Researcher: The target is a SET domain-containing protein, possibly just one domain of it.

Target sequence: MSAMKTFYPSKKIYLSKSKIKNAGRGVFASKDIKKNEVIEICPVIEVPMDDLSNLKESILVKYYFSFEDNKDLLVIALGFGALYNHSYKPNATYKKISKDKVIEFGAIKDINKDEEITVNYNSGDPDDKSQLWKDIPPFKEQTTE

Starting antibody, numbered straight along VH and VL: VH: QVQLQESGPGLVAPSQSLSITCTVSGFSLTNYDVNWVRQPPGKGLEWLGMIWVNGLINYNSALKSRLSISKDNSKSQVFLKMNSLHTDDTARYYCARRAILYLDYWGQGTTVTVSS VL: DIVLTQSPASLSASVGETVTITCRASGNIKKYLAWYQQKQGKSPQLLVYYANRLEDGVPSRFSGSGSGTQYSLKINSLQPDDFGSYYCQHDHNTYTFGGGTKLEIK

In silico complex, binder last:
Amino acid sequence: MSAMKTFYPSKKIYLSKSKIKNAGRGVFASKDIKKNEVIEICPVIEVPMDDLSNLKESILVKYYFSFEDNKDLLVIALGFGALYNHSYKPNATYKKISKDKVIEFGAIKDINKDEEITVNYNSGDPDDKSQLWKDIPPFKEQTTE
Amino acid sequence: QVQLQESGPGLVAPSQSLSITCTVSGFSLTNYDVNWVRQPPGKGLEWLGMIWVNGLINYNSALKSRLSISKDNSKSQVFLKMNSLHTDDTARYYCARRAILYLDYWGQGTTVTVSS
Amino acid sequence: DIVLTQSPASLSASVGETVTITCRASGNIKKYLAWYQQKQGKSPQLLVYYANRLEDGVPSRFSGSGSGTQYSLKINSLQPDDFGSYYCQHDHNTYTFGGGTKLEIK
Repeated sequence: MSAMKTFYPSKKIYLSKSKIKNAGRGVFASKDIKKNEVIEICPVIEVPMDDLSNLKESILVKYYFSFEDNKDLLVIALGFGALYNHSYKPNATYKKISKDKVIEFGAIKDINKDEEITVNYNSGDPDDKSQLWKDIPPFKEQTTE
Repeated sequence: QVQLQESGPGLVAPSQSLSITCTVSGFSLTNYDVNWVRQPPGKGLEWLGMIWVNGLINYNSALKSRLSISKDNSKSQVFLKMNSLHTDDTARYYCARRAILYLDYWGQGTTVTVSS
Repeated sequence: DIVLTQSPASLSASVGETVTITCRASGNIKKYLAWYQQKQGKSPQLLVYYANRLEDGVPSRFSGSGSGTQYSLKINSLQPDDFGSYYCQHDHNTYTFGGGTKLEIK
């Protein structure tokens, strides 16, 4: 009985209009977050590869993650996990944990209250300057206007 | 001043169980994951398991059947239990705080000797 | 499961020398690799994380490098305080430590 899992929403974050131009919404710190703190642990919805053609015809094509150790496993992160904006100078990173079917977000530097939290979508690598994949927008809710 | 301190039994007989408590200060267990690592005398480090802020637990697959990790956030304590001890389980046992990319603070460790 | 192979297992060097320790992963670990120093009788201490990022307070004569399956820790101008054991570790899905490298004074 003691091993029962419960997922709670993170109390460290809120969703609001991004301060990044044309990025739509972003995820923000609701309080000071120290370097190395866990920001959010996001459960996922698993998308089998058989559904990929359906996913590609949906807006969800821009929001999925793939797991490096199971390329047939695509997921949509719950919580705010699909809504963090990209930066090549991020203040956070994420780790995809396929065995537990979660994506964990954590601070890599101190983040002040009301500061936008950003990650590098090159597998969370804060130093990777590679161009993002053509179907992965730098801002998940990017507007064209 | 982040600190972790392990407290364990010292000497335990084979086939019995080991219980170790990690008491933390300077941070909350609601903000950081905690790992257990052991080191047999004269040997390298062996990862045992991790408990996440949300209570998820990962175990070393070779030891999973004998390990149990739990925590009490209100007491700032993390617990390790290992059943069916062998003399090969003689080691220094550490708890360590996890940042997402590494273990940033370690306890001093507690030595457990498994001997008849 | 990822296996980390450190080499050499032991190394003798003099103060002032430069040494390199390597860590090879059995699969691509995407720079999820940390280096720890352990002095005799003490707990491990973080030196380098994410393959090449130096922890605050670690002297700049330490540096990490690598990607994919091959990683290195370099120590320039060895000091007496640098002797001890060094471990690599990764934490991508499963956690493993390398077997360690004992760095001894010549």

Every structure and every binding outcome discussed here is computed, not measured, and any of them could be wrong.

Researcher: The first step joins VH T30K/R98L to VL R53I/T94G. In the starting design, VH Arg98 forms a salt bridge with the target's Glu104 and sits near its Lys95. VL Arg53 pairs with the target's Asp127 and packs against Pro126. VH Thr30 and VL Thr94 only brush the target's Lys12 and Lys99. Do these changes make a better binder?

Modeller: No, the prediction is a much worse one, so the starting design stays the best so far. The model can't place any of the four new side chains reliably. A likely reason is charge: Leu98 and Ile53 can't form the salt bridges the two arginines make. The step can't divide the blame among its changes.

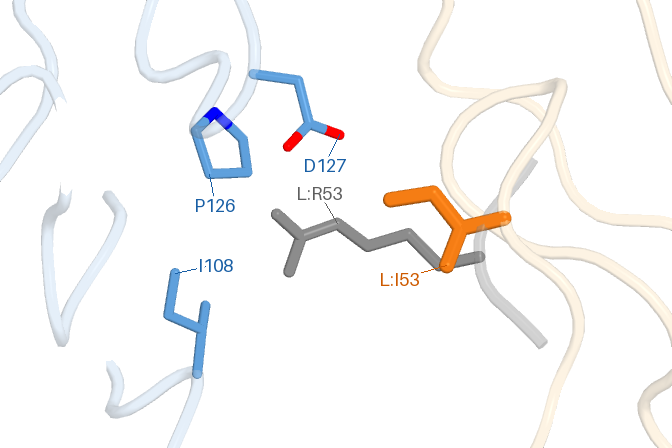
VL R53I near the target's Ile108, Pro126 and Asp127, with the old side chain in gray, the new one in orange and the target's residues in blue. Each close-up shows one of several predicted models, with close polar atoms joined by dashes; the description keeps to bonds found in a majority of the models.

Researcher: Next is VH D104N with VL R53L. VH Asp104 hydrogen-bonds to the target's Asn36, and VL Arg53 has the contacts with Pro126 and Asp127 just described. Is binding to the target predicted to be diminished in this variant?

Modeller: Yes, greatly diminished, and the starting design stands. Neither new residue gets a dependable position. Leu53 is uncharged, so losing the attraction to Asp127 may contribute, but Asn104 changes at the same time.

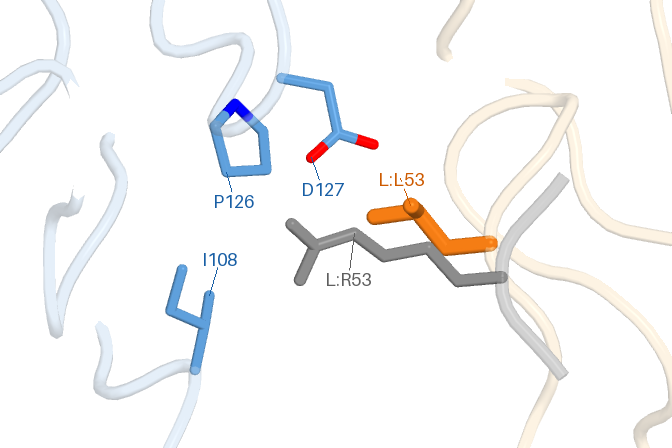
VL R53L near the target's Ile108, Pro126 and Asp127.

Researcher: Now a single change, VL H92Y. His92 makes only slight contact with the target's Glu68 and Lys96. Claim: the H92Y variant and the best design so far are predicted to bind about equally. True or false?

Modeller: False; the variant is predicted to bind better, and Tyr92 is carried forward. The modelled Tyr92 hydrogen-bonds to Glu68. Its polar hydroxyl on a larger aromatic ring probably suits this polar edge of the target better than histidine does. As the only change, it earns the credit.

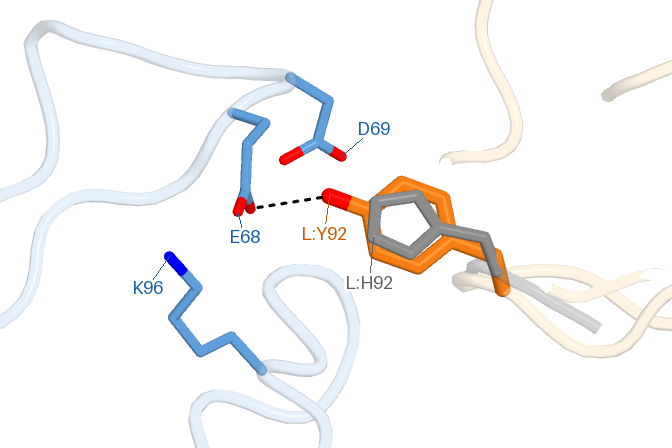
VL H92Y beside the target's Glu68, Asp69 and Lys96.

Researcher: This step is VH Y32F/Y102Q. Tyr32 packs against the target's Asn36 and Glu37, while Tyr102 lies lightly against Lys35 and Asn36. Could you give me your verdict on the pair: a help, a hindrance or neither for predicted binding?

Modeller: A help, by prediction, and both changes are kept. Phe32 packs on the same two target residues as Tyr32 did, and Gln102 touches Asn36 only lightly. These contacts don't explain the gain, nor do they show which change brings it.

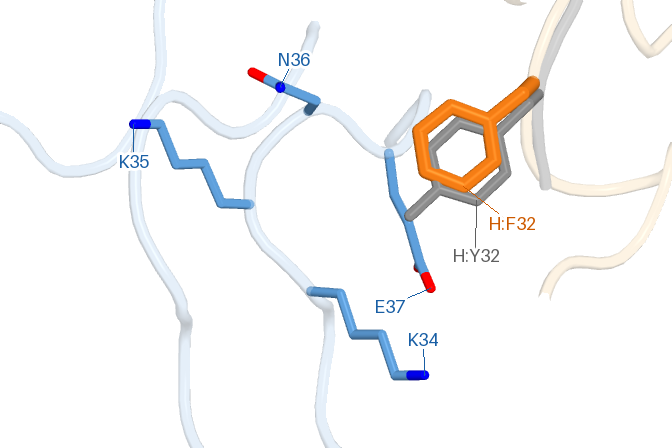
VH Y32F near the target's Lys34, Lys35, Asn36 and Glu37.

Researcher: Next, VH N31R/N58H/I100K with VL R53N. VH Asn31 hydrogen-bonds to the target's Lys12, packs on Glu37 and pairs backbone to backbone with Val38. VH Asn58 hydrogen-bonds to Asp100. VH Ile100 packs across Thr93, Tyr94, Lys95, Glu104, Phe105 and Gly106, and its backbone hydrogen-bonds to Lys95. VL Arg53 bridges to Asp127. Does this set make a better binder?

Modeller: No, it is predicted to be far worse, and none of it is kept. The four new residues have no trustworthy placement. One plausible problem is repulsion, since Arg31 and Lys100 bring positive charge to places where the old residues meet Lys12 and Lys95. The separate effects remain unknown.

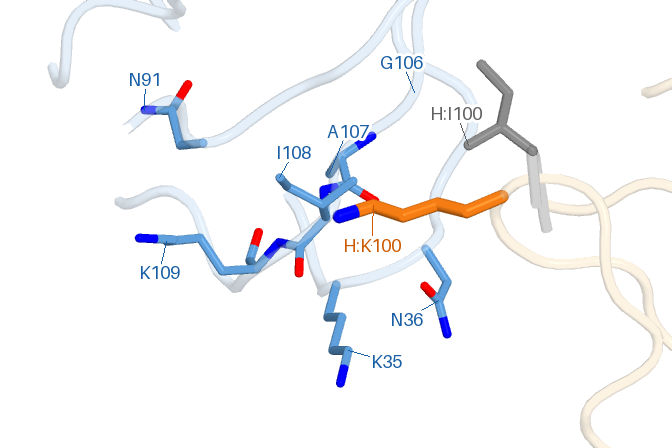
VH I100K, laid onto the earlier design's pose, near the target's Lys35, Asn36, Gly106 and Ile108.

Researcher: Here VH I100F comes with VL Y32Q. Ile100 has the broad packing and backbone hydrogen bond I just listed, and VL Tyr32 packs on the target's Lys95. Is predicted binding diminished in this variant?

Modeller: Yes, by a large margin, so Ile100 and Tyr32 remain. Phe100 still packs on much of the same surface and adds Asn36, but it loses Lys95, including the backbone hydrogen bond. Gln32 only grazes Lys95. VH Asp104 also loses its hydrogen bond to Asn36. Phenylalanine's larger ring may fit this site poorly, though Y32Q could share the blame.

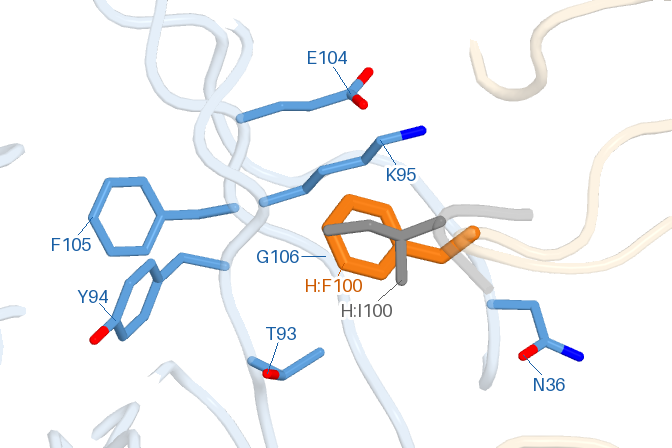
VH I100F against the target's Asn36, Thr93, Tyr94, Lys95, Glu104 and Phe105.

Researcher: VH R98M stands alone. Arg98 makes the salt bridge to the target's Glu104, with Lys95 close by. Claim: this variant and the best design so far are predicted to bind about equally. True or false?

Modeller: False; the variant is predicted to bind far worse, and Arg98 stays. Met98 makes slight contact with Lys95 and none with Glu104. New packing by VH Trp52 on Asp100 and VH Asn54 on Phe7 doesn't make up for it. The likely cause is the loss of positive charge opposite Glu104, and here no other change confuses the picture.

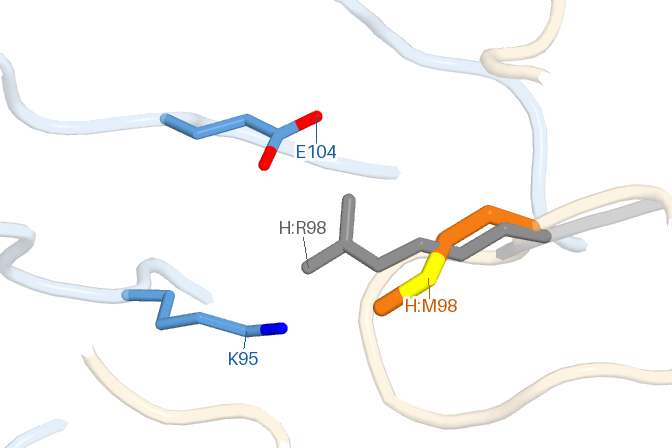
VH R98M beside the target's Lys95 and Glu104.

Researcher: Another single change: VH V53T. Val53 packs on the target's Val38 and Ile41. What is your verdict on it: a help, a hindrance or neither for predicted binding?

Modeller: Neither, really; the two are predicted to bind about equally, and Val53 is retained. Thr53 still packs on Val38 but no longer on Ile41. Threonine is close to valine in size, which may be why the swap costs so little.

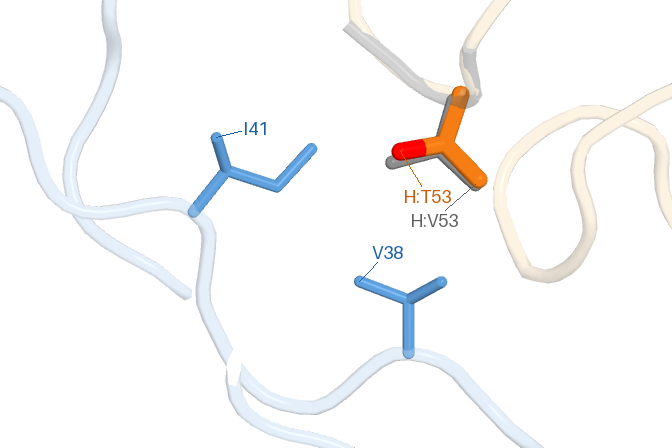
VH V53T near the target's Val38 and Ile41.

Researcher: Now VH F32K/V53W/N54V/A99D. Phe32 packs on the target's Asn36 and Glu37, Val53 on Val38 and Ile41, Asn54 on Ile41, and Ala99 on Asn36. Do these four make the design a better binder?

Modeller: No, a far worse one by prediction, and all four are dropped. The model gives no reliable position for any of them. Trp53 is much bulkier than valine and may not fit beside Val38 and Ile41, but the step can't separate that from the other three changes.

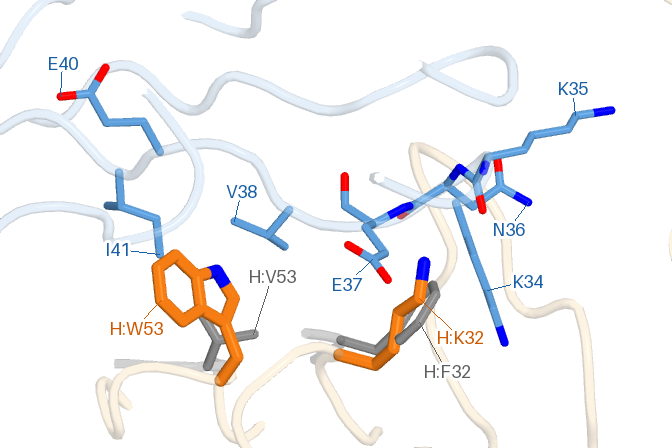
VH V53W and F32K, laid onto the earlier design's pose, near the target's Asn36, Glu37, Val38 and Ile41.

Researcher: VL Y49A/N52G changes two residues at the margin. Tyr49 lightly touches the target's Lys35, and Asn52 lightly touches Asp127. Is binding predicted to be diminished?

Modeller: Yes, greatly, so both old residues stay. Ala49 and Gly52 make no lasting contact with the target. Farther away, VH Ile100 loses its packing on Tyr94, Lys95 and Phe105. Both replacements are much smaller, so lost support within the binder is possible, but the contacts don't show how the effect travels.

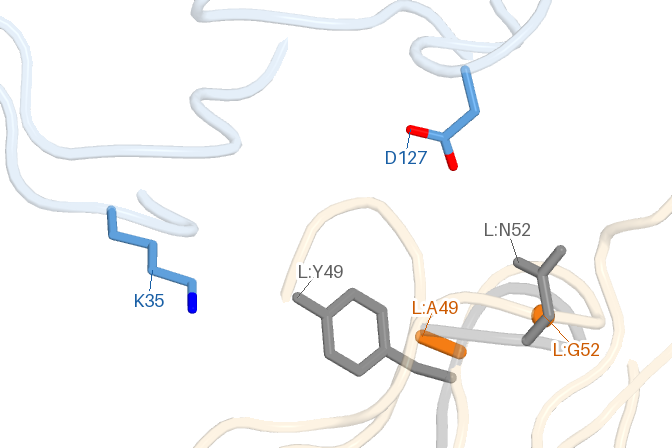
VL Y49A and N52G near the target's Lys35 and Asp127.

Researcher: VL Y32Q/Y92H returns position 92 to the starting histidine. Tyr32 packs on the target's Lys95, and Tyr92 now rests lightly on Glu68, Asp69 and Lys96. Claim: this variant and the best design so far are predicted to bind about equally. True or false?

Modeller: False; the variant is predicted to bind worse, and both tyrosines stay. Gln32 and His92 make only slight contacts, His92 with Asp69 and Lys96. VH Ile100 also loses its packing on Tyr94 and Phe105, although VH Trp52 gains some on Glu104. Smaller side chains at both positions may cover the target less well. The result agrees with the earlier gain from H92Y, but Y32Q is mixed in.

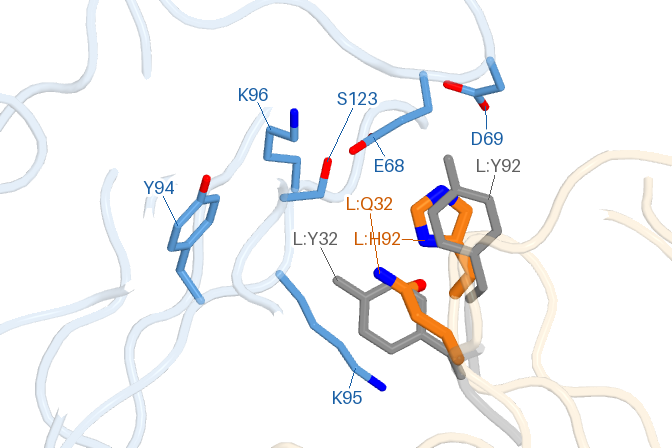
VL Y92H and Y32Q near the target's Glu68, Asp69, Lys95 and Lys96.

Researcher: This step puts VH V53I/A99I with VL Y32A/Y92W. Val53 packs on the target's Val38 and Ile41, Ala99 on Asn36, and Tyr32 on Lys95, while Tyr92 has its light contacts with Glu68, Asp69 and Lys96. Could I have your verdict: a help, a hindrance or neither?

Modeller: A severe hindrance, by prediction, and nothing is carried forward. None of the new side chains is placed with confidence. Ala32 is too small to replace tyrosine's contact with Lys95, which may matter, but four changes at once leave the cause open.

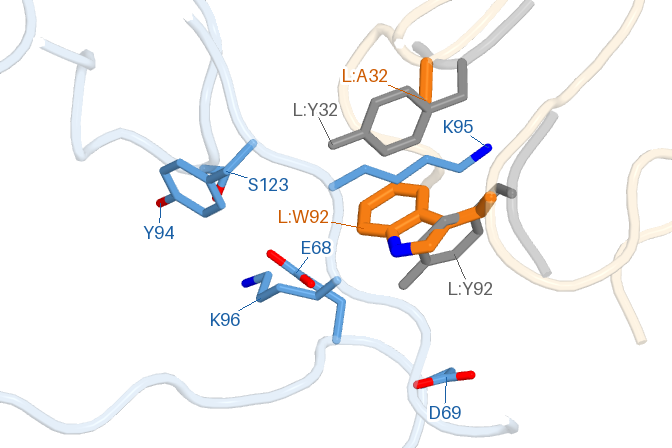
VL Y92W and Y32A near the target's Glu68, Asp69, Lys95 and Lys96.

Researcher: Next, VH N31D/D33S/N54V with VL Y95T. Asn31 hydrogen-bonds to the target's Lys12, packs on Glu37 and pairs by backbone with Val38. Asp33 sits near Glu104, a like charge. Asn54 packs on Ile41, and VL Tyr95 has no steady contact. Do these changes make a better binder?

Modeller: Yes, by prediction, and all four are carried forward. Asp31 forms a salt bridge with Lys12 and keeps the backbone pairing, despite lying near Glu37. Ser33 and VL Thr95 have no steady contact with the target. Val54 packs on Phe7 and Ile41, and VH Gly55 gains a backbone pairing with Thr6. Better matched charge is a reasonable explanation, as Asp31 attracts Lys12 and Ser33 no longer repels Glu104. No single change can claim the gain.

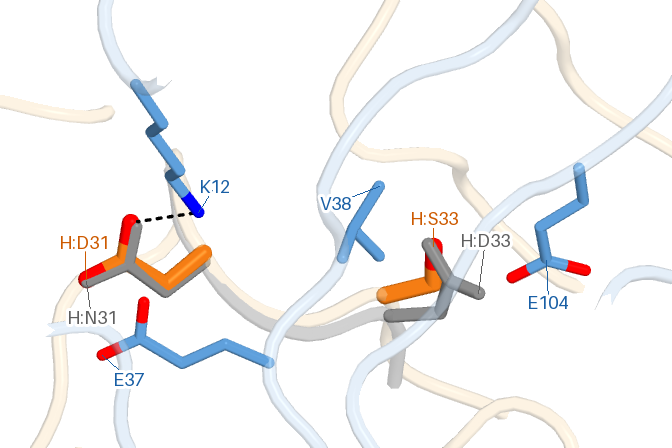
VH N31D and D33S near the target's Lys12, Glu37, Val38 and Glu104.

Researcher: From there, VH F32I/G55T joins VL Y92W/N93D. Phe32 packs on the target's Asn36 and Glu37, Gly55 pairs by backbone with Thr6, and Tyr92 packs on Asp69. Asn93 hydrogen-bonds to Asp69, to Ser98 and to the backbone of Ser98 and Lys99. Is predicted binding diminished?

Modeller: No, it is undiminished, but not improved either, so the best design so far is unchanged. Ile32 keeps the old packing, and Thr55 hydrogen-bonds to Thr6's backbone. Trp92 packs on Glu68 and Lys95 and hydrogen-bonds to Lys96's backbone. Against that, Asp93 sits near Asp69, a like charge, and VL Asp91 loses its salt bridge with Lys95. Gains and losses may simply cancel.

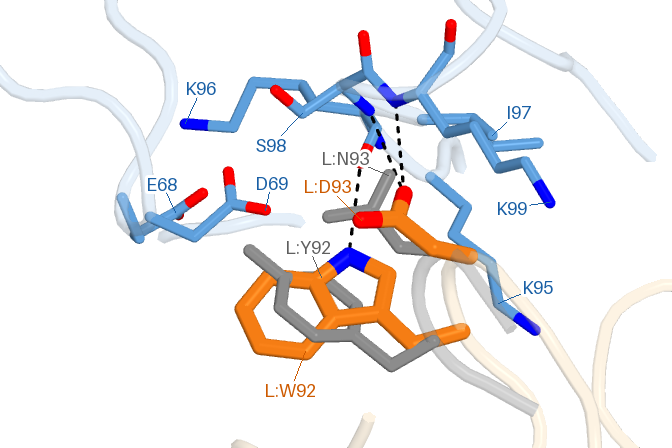
VL N93D and Y92W near the target's Glu68, Asp69, Lys95, Lys96 and Ser98.

Researcher: Now VH N58H/I100Y. Asn58 hydrogen-bonds to the target's Asp100, and Ile100 still packs from Thr93 to Gly106 with its backbone bonded to Lys95. Claim: this variant and the best design so far are predicted to bind about equally. True or false?

Modeller: False; the variant is predicted to bind far worse, and neither change is kept. His58 keeps the hydrogen bond to Asp100 and packs on it. Tyr100 even gains contacts, including Asn36. Elsewhere, though, VH Asp31 loses its backbone pairing with Val38, Phe32 its packing on Asn36, and Val53 its packing on Val38. Tyrosine's extra bulk may push neighbouring parts of VH out of place.

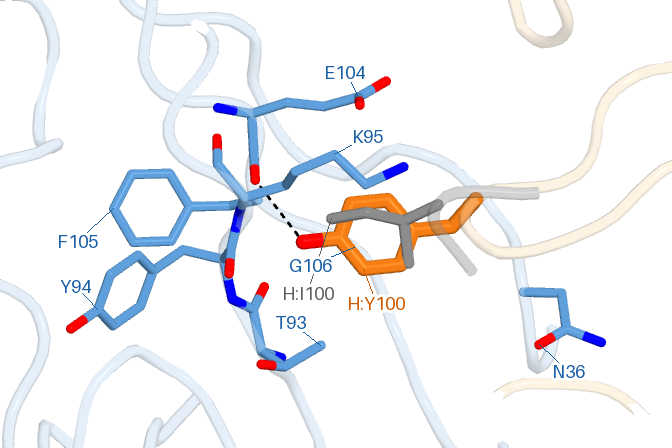
VH I100Y against the target's Asn36, Thr93, Tyr94, Lys95, Glu104 and Phe105.

Researcher: VH I100V comes with VL Y50I/N52P/D56W. Ile100 has the same broad contacts, VL Tyr50 packs on the target's Asp125 and Pro126, and VL Asp56 forms a salt bridge with Lys35. VL Asn52 has no steady contact. What is your verdict: a help, a hindrance or neither?

Modeller: A large hindrance, by prediction, and all four old residues remain. The new ones have no dependable placement. Trp56 has no negative charge to offer Lys35, a likely loss, but the step can't weigh it against the other changes.

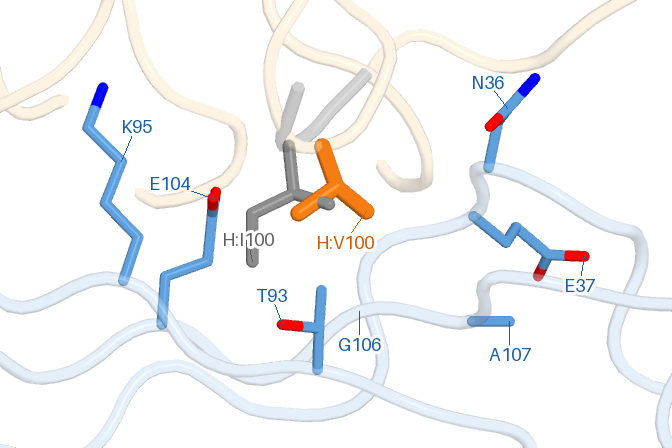
VH I100V near the target's Asn36, Thr93, Lys95, Glu104 and Gly106.

Researcher: VH I100L is paired with VL Y50K. Ile100 and Tyr50 have the contacts already described. Does this make a better binder?

Modeller: No, a worse one by prediction, so Ile100 and Tyr50 stay. Leu100 keeps the backbone hydrogen bond to Lys95 but loses its packing on Phe105 and Gly106. Lys50 has no steady contact, and VL Lys31 loses its salt bridge with Asp125. Leucine's different shape may suit the site less well, though Y50K may account for some of the drop.

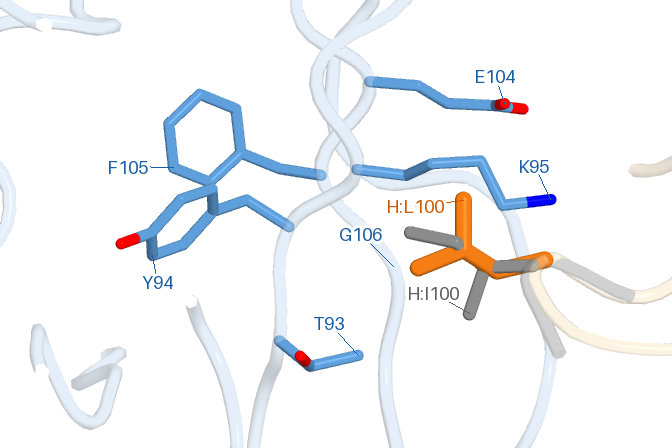
VH I100L against the target's Thr93, Tyr94, Lys95, Glu104, Phe105 and Gly106.

Researcher: Which design is the overall best, and what does it carry?

Modeller: It is the one from the step with N31D. It has VH N31D/Y32F/D33S/N54V/Y102Q and VL H92Y/Y95T, and it is predicted to bind far better than the start.

Final design, VH and VL: VH: QVQLQESGPGLVAPSQSLSITCTVSGFSLTDFSVNWVRQPPGKGLEWLGMIWVVGLINYNSALKSRLSISKDNSKSQVFLKMNSLHTDDTARYYCARRAILQLDYWGQGTTVTVSS VL: DIVLTQSPASLSASVGETVTITCRASGNIKKYLAWYQQKQGKSPQLLVYYANRLEDGVPSRFSGSGSGTQYSLKINSLQPDDFGSYYCQHDYNTTTFGGGTKLEIK

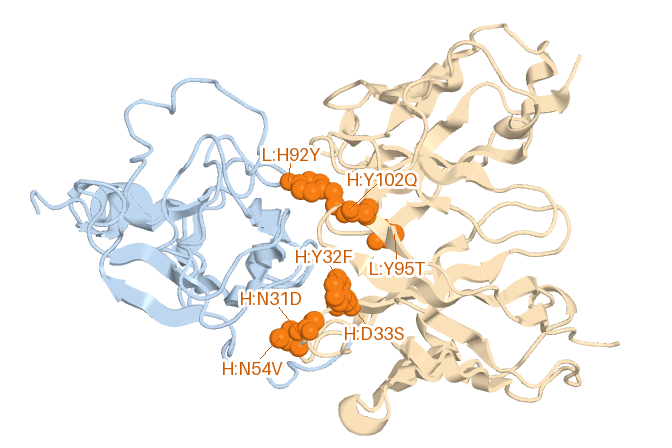
The whole final complex, with the target in pale blue, the binder in pale orange and the side chains that differ from the start as orange spheres.

Researcher: So what does this target want from a binder?

Modeller: The predictions favor a positive charge at VH 98, facing Glu104; this is the clearest lesson, because R98M fails alone. They also favor isoleucine at VH 100, packed between Thr93 and Gly106. Lys, Phe, Tyr, Val and Leu all lose there, though always alongside other changes.

At VL 92, tyrosine beats histidine on its own, and tryptophan is unproven. Tyrosine at VL 32, against Lys95, looks worth keeping, but its replacements are never tested alone.

Around Lys12, a negative side chain at VH 31 looks suitable, and an uncharged one at VH 33 avoids repelling Glu104. Both rest on a single combined step. At VH 53, a small side chain such as valine or threonine is enough.

On the VL side, keeping Arg53 for Asp127 and Asp56 for Lys35 is the cautious choice, as is leaving Tyr49 and Asn52 together. What to avoid, on these predictions, is removing a charge that has an opposite partner, placing like charges together, or forcing a bulkier side chain into the VH 100 site.